# Minibinder changes at the surface of a single-stranded DNA-binding protein

The target is a single-stranded DNA-binding protein from Oscillospiraceae.

Target sequence: MLSICTLNGRMVDEPRLNEKGKTTSVQFALAVDRPWIGGKKSGCDFFKCVAFGRTAQFICSNFVKGQLVAISGRLQNSSYETTAGEKRYKTEILVNNADFAGGKPATQYADTDDSGLPPYDERM

Starting binder sequence: SDLEELLTDEVLEKIFENYGAEFNFFLQENPKYSSKFGNIGDYSHKETVEFIRENLEDEDFREFIEDKVEDLS

In silico complex, binder last:
């Protein structure tokens, strides 16, 4: 049913593509600054993300550690049962779309006329 | 090969903890494993281990598991 997650965050580490077993995936974490509250800095949240297929390829090809990325997707659990019979839960963002969020420095990627981004859908 | 000896309950539990989403996705993308529907959270540890061991003859499945064992280093 409805599960929508949209955020801007910075790549915590270099994303590393996994292509083994005929699947394509990436795990990564995003650092998202919290809003100021009462004139005080309130810290940063870290969110675990997973992407598959073409989205995983796009993320790994276009983003490096520390770079701002915009993502949309849904929350999901990846749960399992331990040897002792205990159920363990891990909530993560399943990324459906990723895009540039802070603009690319025009000269840093050494292109001629390319904006450095894939074509936007409408409203991007 | 030695993969079966490396797949202790402890190693498999670490794979589920660290790569559960990837494992579920792998199952979903490969219909020949349809009995698991891509969510190990619906099964006991024993059931999941049995499923893994039954499928280690499949080259794609074996490669996926080997990669995850290597990733745990």
């Amino acid at each position: 049913m409805l599960s929508i997650c949209t955020l801007n965050g910075r790549m915590v580490d270099e994303p590393r593509l996994n292509e083994k077993g005929k699947t394509t995936s990436v795990q990564f974490a995003l650092a998202v600054d919290r809003p100021w509250i009462g004139g005080k800095k309130s810290g940063c949240d870290f969110f675990k993300c997973v992407a598959f297929g073409r989205t995983a390829q796009f993320i790994c090809s276009n983003f490096v550690k520390g770079q701002l990325v915009a993502i949309s997707g849904r929350l999901q659990n990846s749960s399992y049962e331990t040897t002792a019979g205990e159920k363990r839960y891990k909530t993560e963002i399943l990324v459906n779309n990723a895009d540039f969020a802070g603009g690319k420095p025009a000269t840093q990627y050494a292109d001629t006329d390319d904006s450095g981004l894939p074509p936007y859908d409408e409203r991007m | 090969s030695d993969l079966e000896e490396l797949l202790t309950d402890e190693v498999l539990e670490k794979i589920f903890e660290n790569y559960g989403a990837e494992f579920n996705f792998f199952l979903q993308e490969n219909p020949k494993y349809s009995s698991k529907f891509g969510n190990i959270g619906d099964y006991s540890h024993k059931e999941t281990v049995e499923f893994i061991r039954e499928n280690l003859e499949d080259e794609d499945f074996r490669e996926f598991i080997e990669d995850k064992v290597e990733d745990l280093s």

The structures and effects described here are computed predictions, and none has been verified by measurement.

## E63S/D67N

What E63S/D67N produces in the prediction is far weaker binding than that of the starting design, which serves as the template. Both changes remove a negative charge from binder helix 5. In the template, Glu63 only grazes target Gly21, while Asp67 hydrogen-bonds to target Asn18 and forms a salt bridge with target Lys20. The variant cannot be placed reliably on the target. Less acidity beside this lysine-bearing loop is a possible cause.

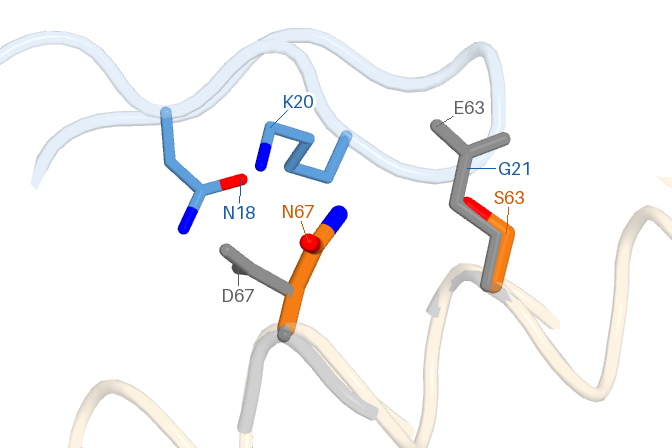
E63S/D67N on the template's pose near target Asn18, Lys20 and Gly21, with old side chains gray, new ones orange and target residues blue. Here and below, any dashes link polar atoms that lie close in one sampled model; the text follows the consensus of the predictions, so the two can differ.

## E22I/E63D/K68R

The model suggests that E22I/E63D/K68R leaves affinity higher than before. In binder helix 2, Glu22 lies across target Ser25, Gln27 and Phe52, hydrogen-bonding to the glutamine; Ile22 retains only contact with Gln27. In helix 5, the shorter Asp63 settles against target Lys20, and Arg68 is as peripheral as the lysine it replaces.

Elsewhere, binder Glu29 gains hydrogen bonding to target Lys22, while binder Asp60 loses its salt bridge to that lysine and binder Phe26 leaves target Thr23. The gain cannot be assigned to any single change, and all three enter the template.

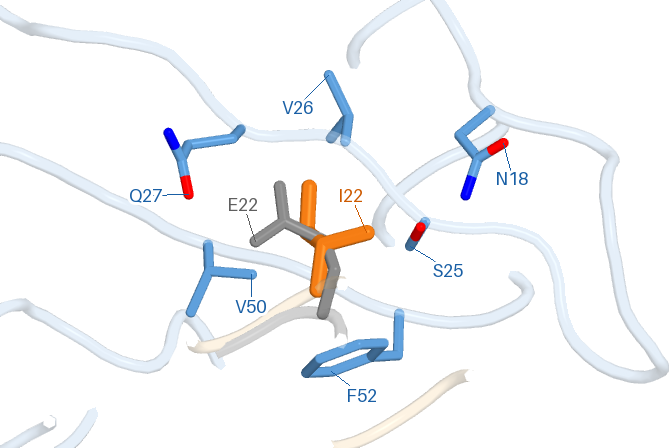
E22I beside target Ser25, Gln27, Val50 and Phe52.

## H45F/F64L

The predicted interaction between the target and the H45F/F64L variant suffers greatly. In the template, His45 of binder helix 4 rests against target Thr82 and Thr83, with its backbone hydrogen-bonded to target Glu81. Binder Phe64, in helix 5, leans on target Lys20. The variant has no dependable bound arrangement, so the effects of the two changes cannot be separated.

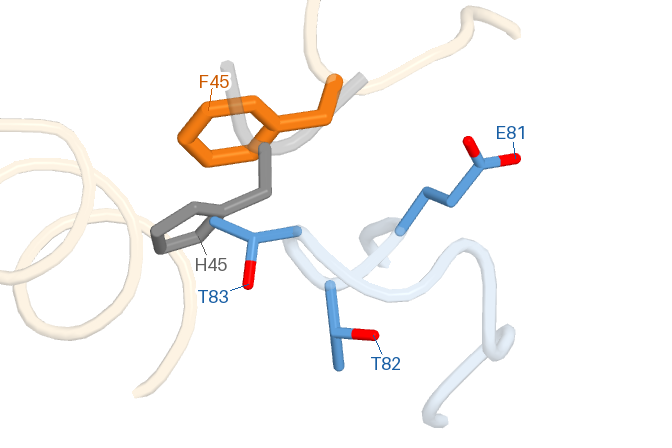
H45F beside target Glu81, Thr82 and Thr83.

## E13I/Y19I

E13I/Y19I produces much weaker modelled binding. Both positions lie in binder helix 2, where Glu13 touches target Thr82 and hydrogen-bonds to the backbone of target Thr83, and Tyr19 just reaches target Gln27. No convincing complex emerges. An isoleucine side chain cannot accept a hydrogen bond, which may matter at position 13.

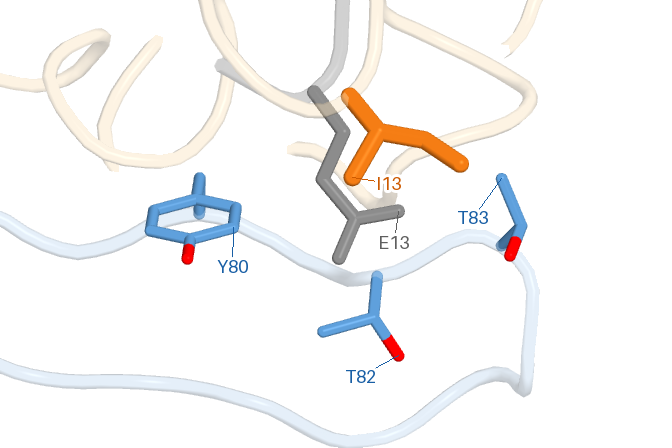
E13I on the template's pose, near target Tyr80, Thr82 and Thr83.

## I22T/I40M

The model suggests that I22T/I40M leaves affinity far lower than before. Binder Ile22 meets target Gln27, and binder Ile40, in a loop, lies against target Tyr80. Threonine offers less nonpolar surface than isoleucine, and methionine is more flexible. Either could loosen the fit, but the variant's placement is too uncertain to tell.

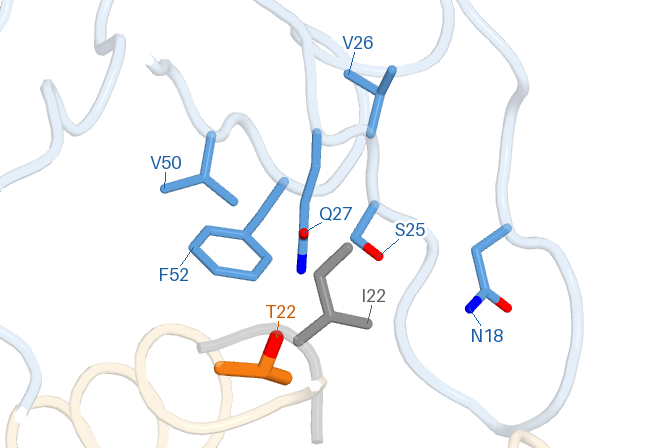
I22T beside target Ser25, Gln27, Val50 and Phe52.

## N18S/D63N

The computed interaction with the N18S/D63N variant suffers. Position 18 of binder helix 2 hydrogen-bonds to target Gln27 through its backbone, and serine preserves that bond. At binder position 63, the neutral asparagine keeps only a glancing contact with target Lys20. Since asparagine and aspartate are nearly the same shape, the lost charge is the likelier explanation.

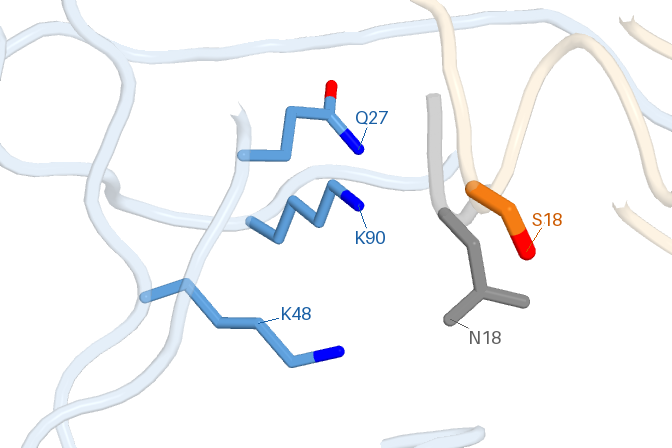
N18S near target Gln27, Lys48 and Lys90.

## E29Q/Y43W/F64R

What E29Q/Y43W/F64R produces is far weaker predicted binding. In the template, Glu29 of binder helix 2 hydrogen-bonds to target Lys22 and Thr23, the binder's loop residue Tyr43 brushes target Glu81, and binder Phe64 contacts target Lys20. The model finds no settled position for the variant. Removing an acid and adding an arginine may both be unfavorable opposite these lysines.

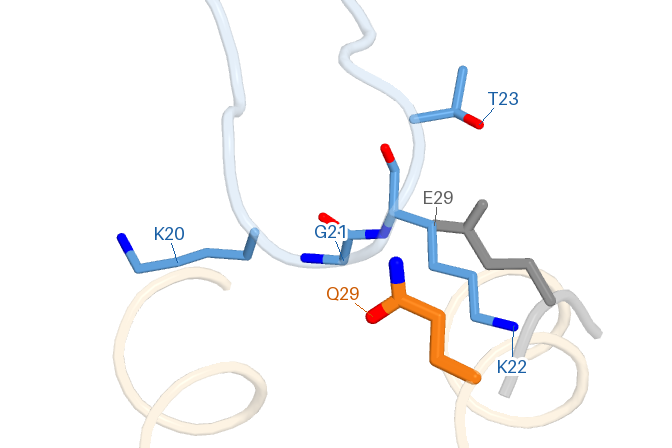
E29Q on the template's pose, beside target Lys20, Gly21, Lys22 and Thr23.

## F25S/F64W

According to the model, F25S/F64W leaves affinity much lower than before. Phe25 of binder helix 2 covers target Thr23 and Phe52, a surface that serine is too small to span. Tryptophan also adds bulk where binder Phe64 meets target Lys20. With no trustworthy complex to inspect, both the lost ring and crowding remain possible causes.

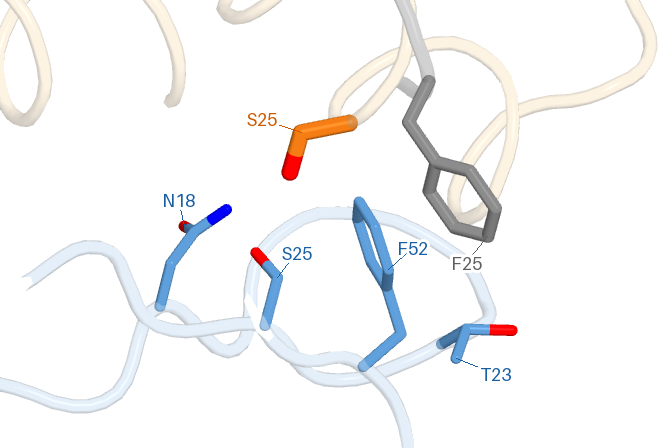
F25S on the template's pose, near target Thr23, Ser25 and Phe52.

## Y19H/E29Q

The predicted interaction between the target and the Y19H/E29Q variant suffers. Binder His19 turns the tyrosine's marginal contact with target Gln27 into a hydrogen bond. Binder Gln29, however, makes no lasting contact, giving up the glutamate's bonds to target Lys22 and Thr23. Binder Asp9 also leaves target Thr83, and binder Ile40 leaves target Tyr80. The new bond apparently does not offset these losses.

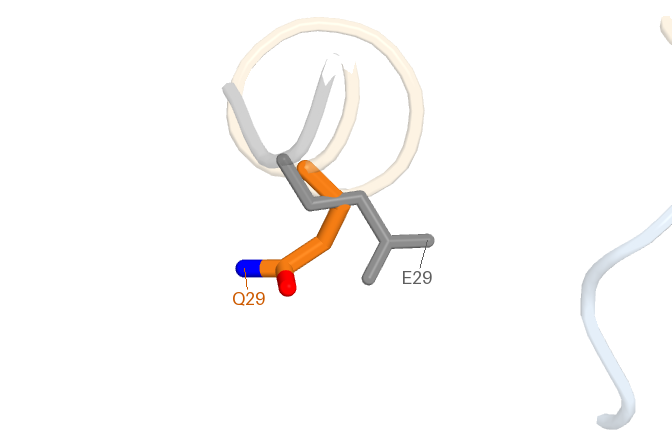
E29Q with the template overlaid on the variant's pose, where no target residue is near enough to be drawn.

## E17N/Y19M

E17N/Y19M is expected to produce far weaker binding. Glu17 of binder helix 2 lies along target Tyr80, and its backbone hydrogen-bonds to target Lys90. The shorter asparagine may cover that tyrosine less well, while methionine removes the binder's ring near target Gln27. The variant docks too uncertainly to confirm either effect.

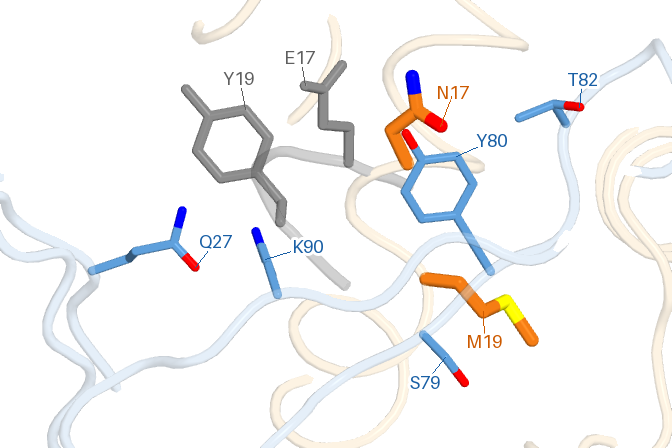
E17N/Y19M on the template's pose, near target Gln27, Tyr80, Thr82 and Lys90.

## N18H/D67G

The model suggests that N18H/D67G leaves affinity higher than before. Binder His18 keeps the backbone hydrogen bond to target Gln27 and adds another to target Lys90. Binder Gly67 gives up the aspartate's salt bridge with target Lys20, but its backbone bonds to target Asn18.

Binder Asp63 now forms a salt bridge with Lys20 and hydrogen-bonds to the backbone of target Gly21, so the lysine still has an acidic partner. Binder Ile22 shifts from target Gln27 to Phe52, a good match for a hydrocarbon side chain. Binder Phe26 loses target Gly21, and binder Glu29 loses its backbone bond to target Lys22. The benefit may lie in this wider rearrangement, and both changes join the template.

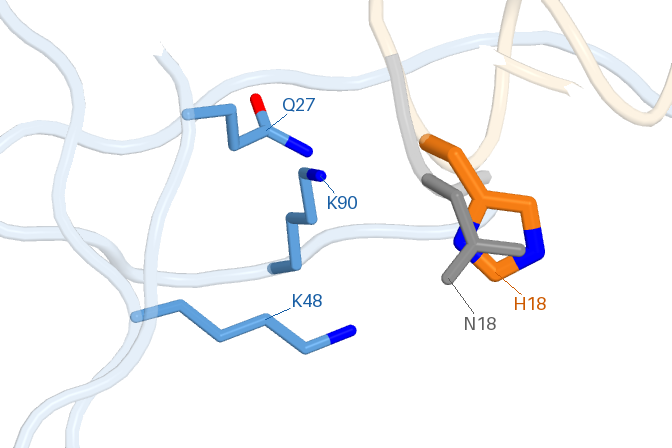
N18H near target Gln27, Lys48 and Lys90.

## F64L/E70Y

The modelled interaction with the F64L/E70Y variant suffers badly. In helix 5 of the current template, Phe64 rests on target Thr23 and Glu70 forms a salt bridge with target Lys20. The changes remove both the ring at 64 and the charge at 70, and no credible complex results. F64L also appeared in an earlier large loss, though again with another change.

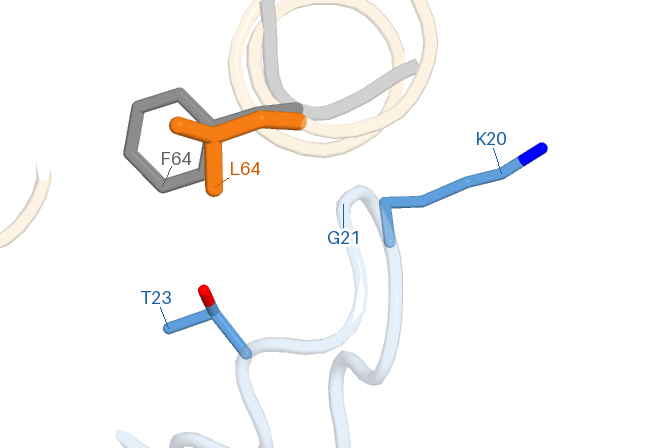
F64L on the template's pose, near target Lys20, Gly21 and Thr23.

## D63Q/G67R

What D63Q/G67R produces in the model is much weaker binding, with no well-defined complex. Glutamine cannot reproduce the salt bridge from binder Asp63 to target Lys20. Arginine brings bulk and positive charge to the spot where the backbone of binder Gly67 approaches target Asn18. Both changes plausibly conflict with this basic loop.

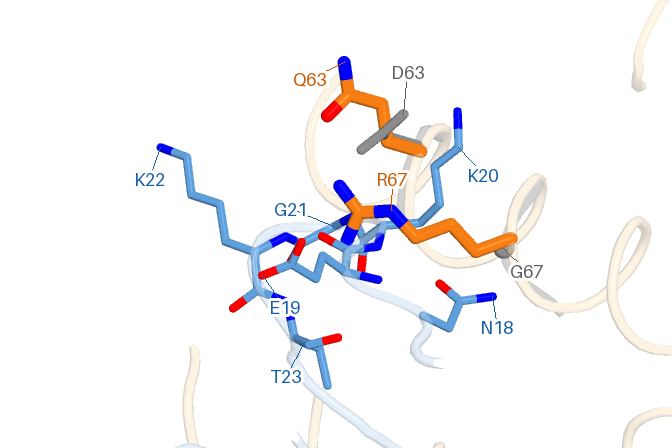
D63Q/G67R on the template's pose, along the target segment from Asn18 to Thr23.

## F25Y/S44P

The model suggests that F25Y/S44P leaves affinity higher than before. Binder Tyr25 covers target Thr23 and Phe52 as the phenylalanine did. Pro44, in a binder loop, is as marginal to target Glu81 as the serine was, but neighboring His45 gains a hydrogen bond to the Glu81 backbone. Proline may steady the approach to helix 4, although its effect is not isolated. Both changes are carried forward.

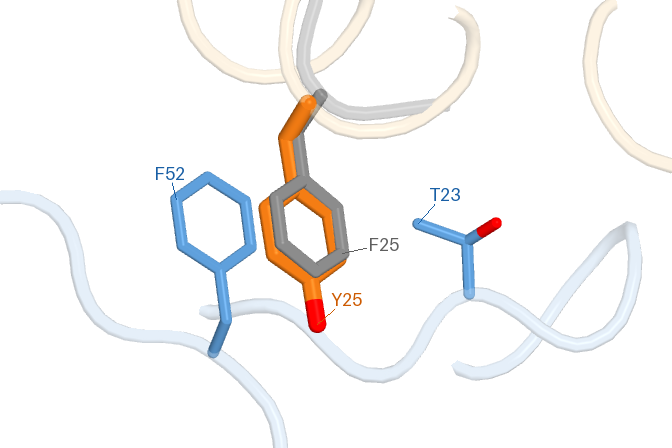
F25Y beside target Thr23 and Phe52.

## Y43H/H45F

The predicted interaction between the target and the Y43H/H45F variant benefits. Binder His43 only skims target Glu81, like the tyrosine before it. Binder Phe45 loses the histidine's hydrogen bonds to Glu81 but stays against target Thr82 and Thr83, whose methyl groups may suit a nonpolar ring. The contacts do not fully explain the gain.

Both changes enter the template. H45F was earlier part of a large loss, which points to its partner there, F64L, or to the different template.

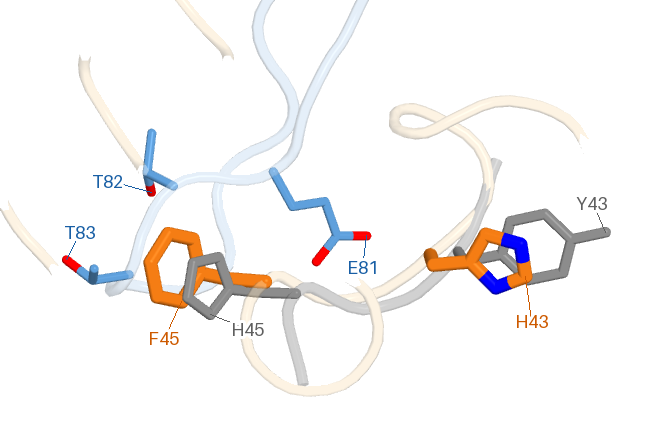
Y43H/H45F beside target Glu81, Thr82 and Thr83.

## Y25L/S73T

Y25L/S73T produces far weaker computed binding. Binder Leu25 still reaches target Phe52 but no longer covers target Thr23. At the binder's C-terminus, Thr73 loses the serine's faint contact with target Arg16.

Binder Asp63 and Phe64 also lose close contact with target Gly21 and Thr23, respectively. New contacts from binder Ile22, Glu29 and Phe45 do not appear to compensate. Together with the serine variant, this suggests that position 25 needs the breadth of an aromatic ring.

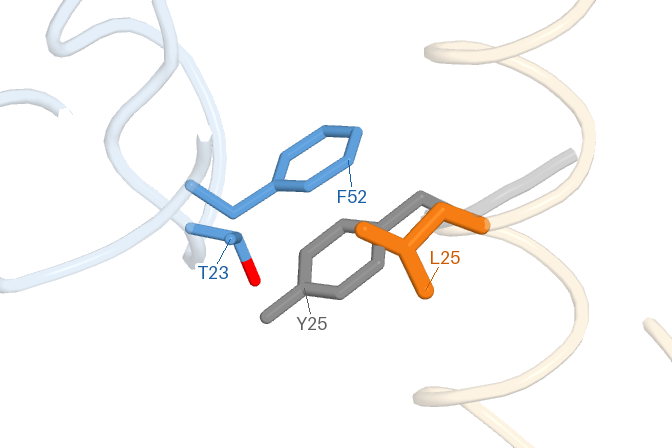
Y25L beside target Thr23 and Phe52.

## I22L/F45M

The model suggests that I22L/F45M leaves affinity far lower than before. Binder Ile22 touches target Ser25 and Phe52, whereas leucine reaches only Phe52. Binder Met45 keeps target Thr82 and Thr83, and adds contact and a backbone hydrogen bond with target Glu81.

Elsewhere, binder His18 loses its bond to target Lys90, binder Tyr25 leaves target Thr23, and binder Asp63 loses its salt bridge with target Lys20. These conservative changes seem to shift the fit across the interface.

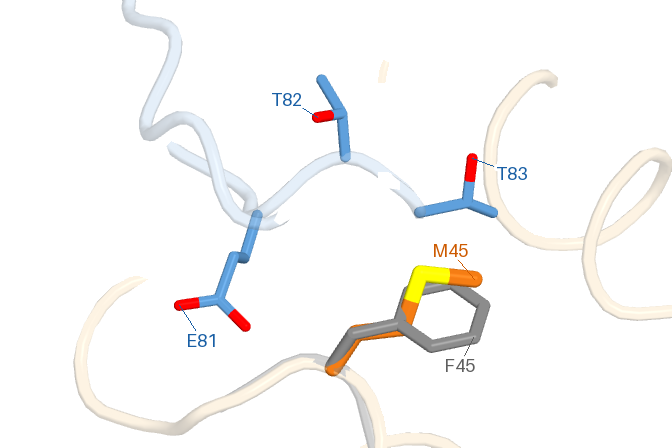
F45M beside target Glu81, Thr82 and Thr83, with the template overlaid on the variant's pose.

## F16Y/D60L

The predicted interaction with the F16Y/D60L variant suffers greatly. In binder helix 2, Tyr16 lies against target Tyr80 just as phenylalanine does. In helix 5, Asp60 has by now regained its salt bridge with target Lys22; leucine touches target Gly21 and Lys22 but cannot pair with the charge. Binder Glu70 also loses close contact with target Lys20, while binder Ile22 gains target Gln27. The missing salt bridge is a plausible cause, though the added hydroxyl at 16 may contribute.

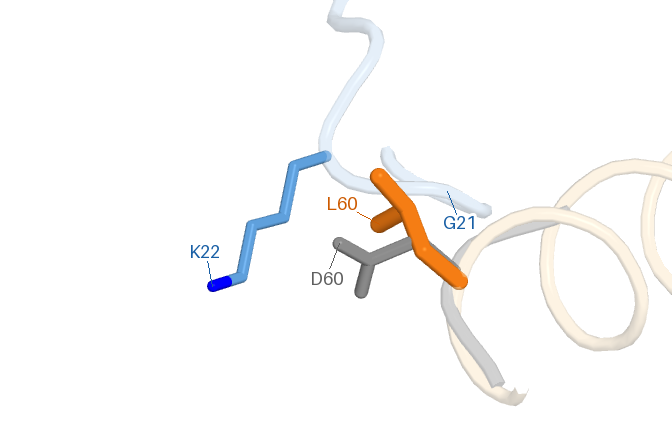
D60L beside target Gly21 and Lys22.

## The resulting design

The best design is the Y43H/H45F variant, which differs from the start by N18H/E22I/F25Y/Y43H/S44P/H45F/E63D/D67G/K68R. It is predicted to bind far better than the starting design, and its interface is modelled with confidence.

Final binder sequence: SDLEELLTDEVLEKIFEHYGAIFNYFLQENPKYSSKFGNIGDHPFKETVEFIRENLEDEDFRDFIEGRVEDLS

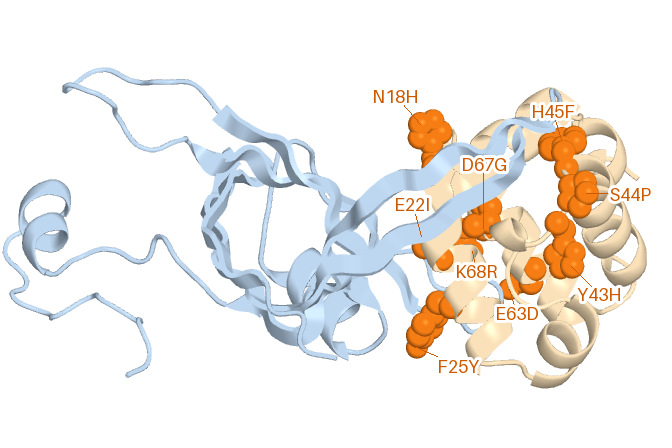
The final complex, with the target pale blue, the binder pale orange and the side chains that differ from the start as orange spheres.

## What the target wants from a binder

Because the changes came in groups, each positional preference is an inference.

Along the target loop from Asn18 to Thr23, the predictions favor acidic partners for the lysines: binder Asp60 for Lys22, and binder Asp63 and Glu70 for Lys20. The acid at binder position 67 can give way to glycine when Asp63 takes over its salt bridge. The Gly67 backbone, Arg68 and Asp71 then hydrogen-bond to target Asn18.

Around target Thr23, Ser25 and Phe52, they favor closely fitted, largely nonpolar surfaces: binder Ile22, an aromatic ring at 25 and Phe64. Binder Tyr19 and the backbone of His18 engage nearby target Gln27.

Along the target stretch from Ser79 to Thr83, they favor binder Phe16 and Glu17 against Tyr80, with hydrogen-bonding Glu13 and the ring of Phe45 at the threonines. The binder's backbone supplies further bonds, from Gly41 to target Ser79 and Lys87, and from Glu17 and His18 to target Lys90.

The predictions argue against neutralizing binder positions 29, 60, 63 or 70, placing arginine at 64 or 67, removing the rings at 19, 25, 45 or 64, and treating leucine as equivalent to isoleucine at 22. They favor preserving the fit across the whole interface over gaining a local hydrogen bond at its expense.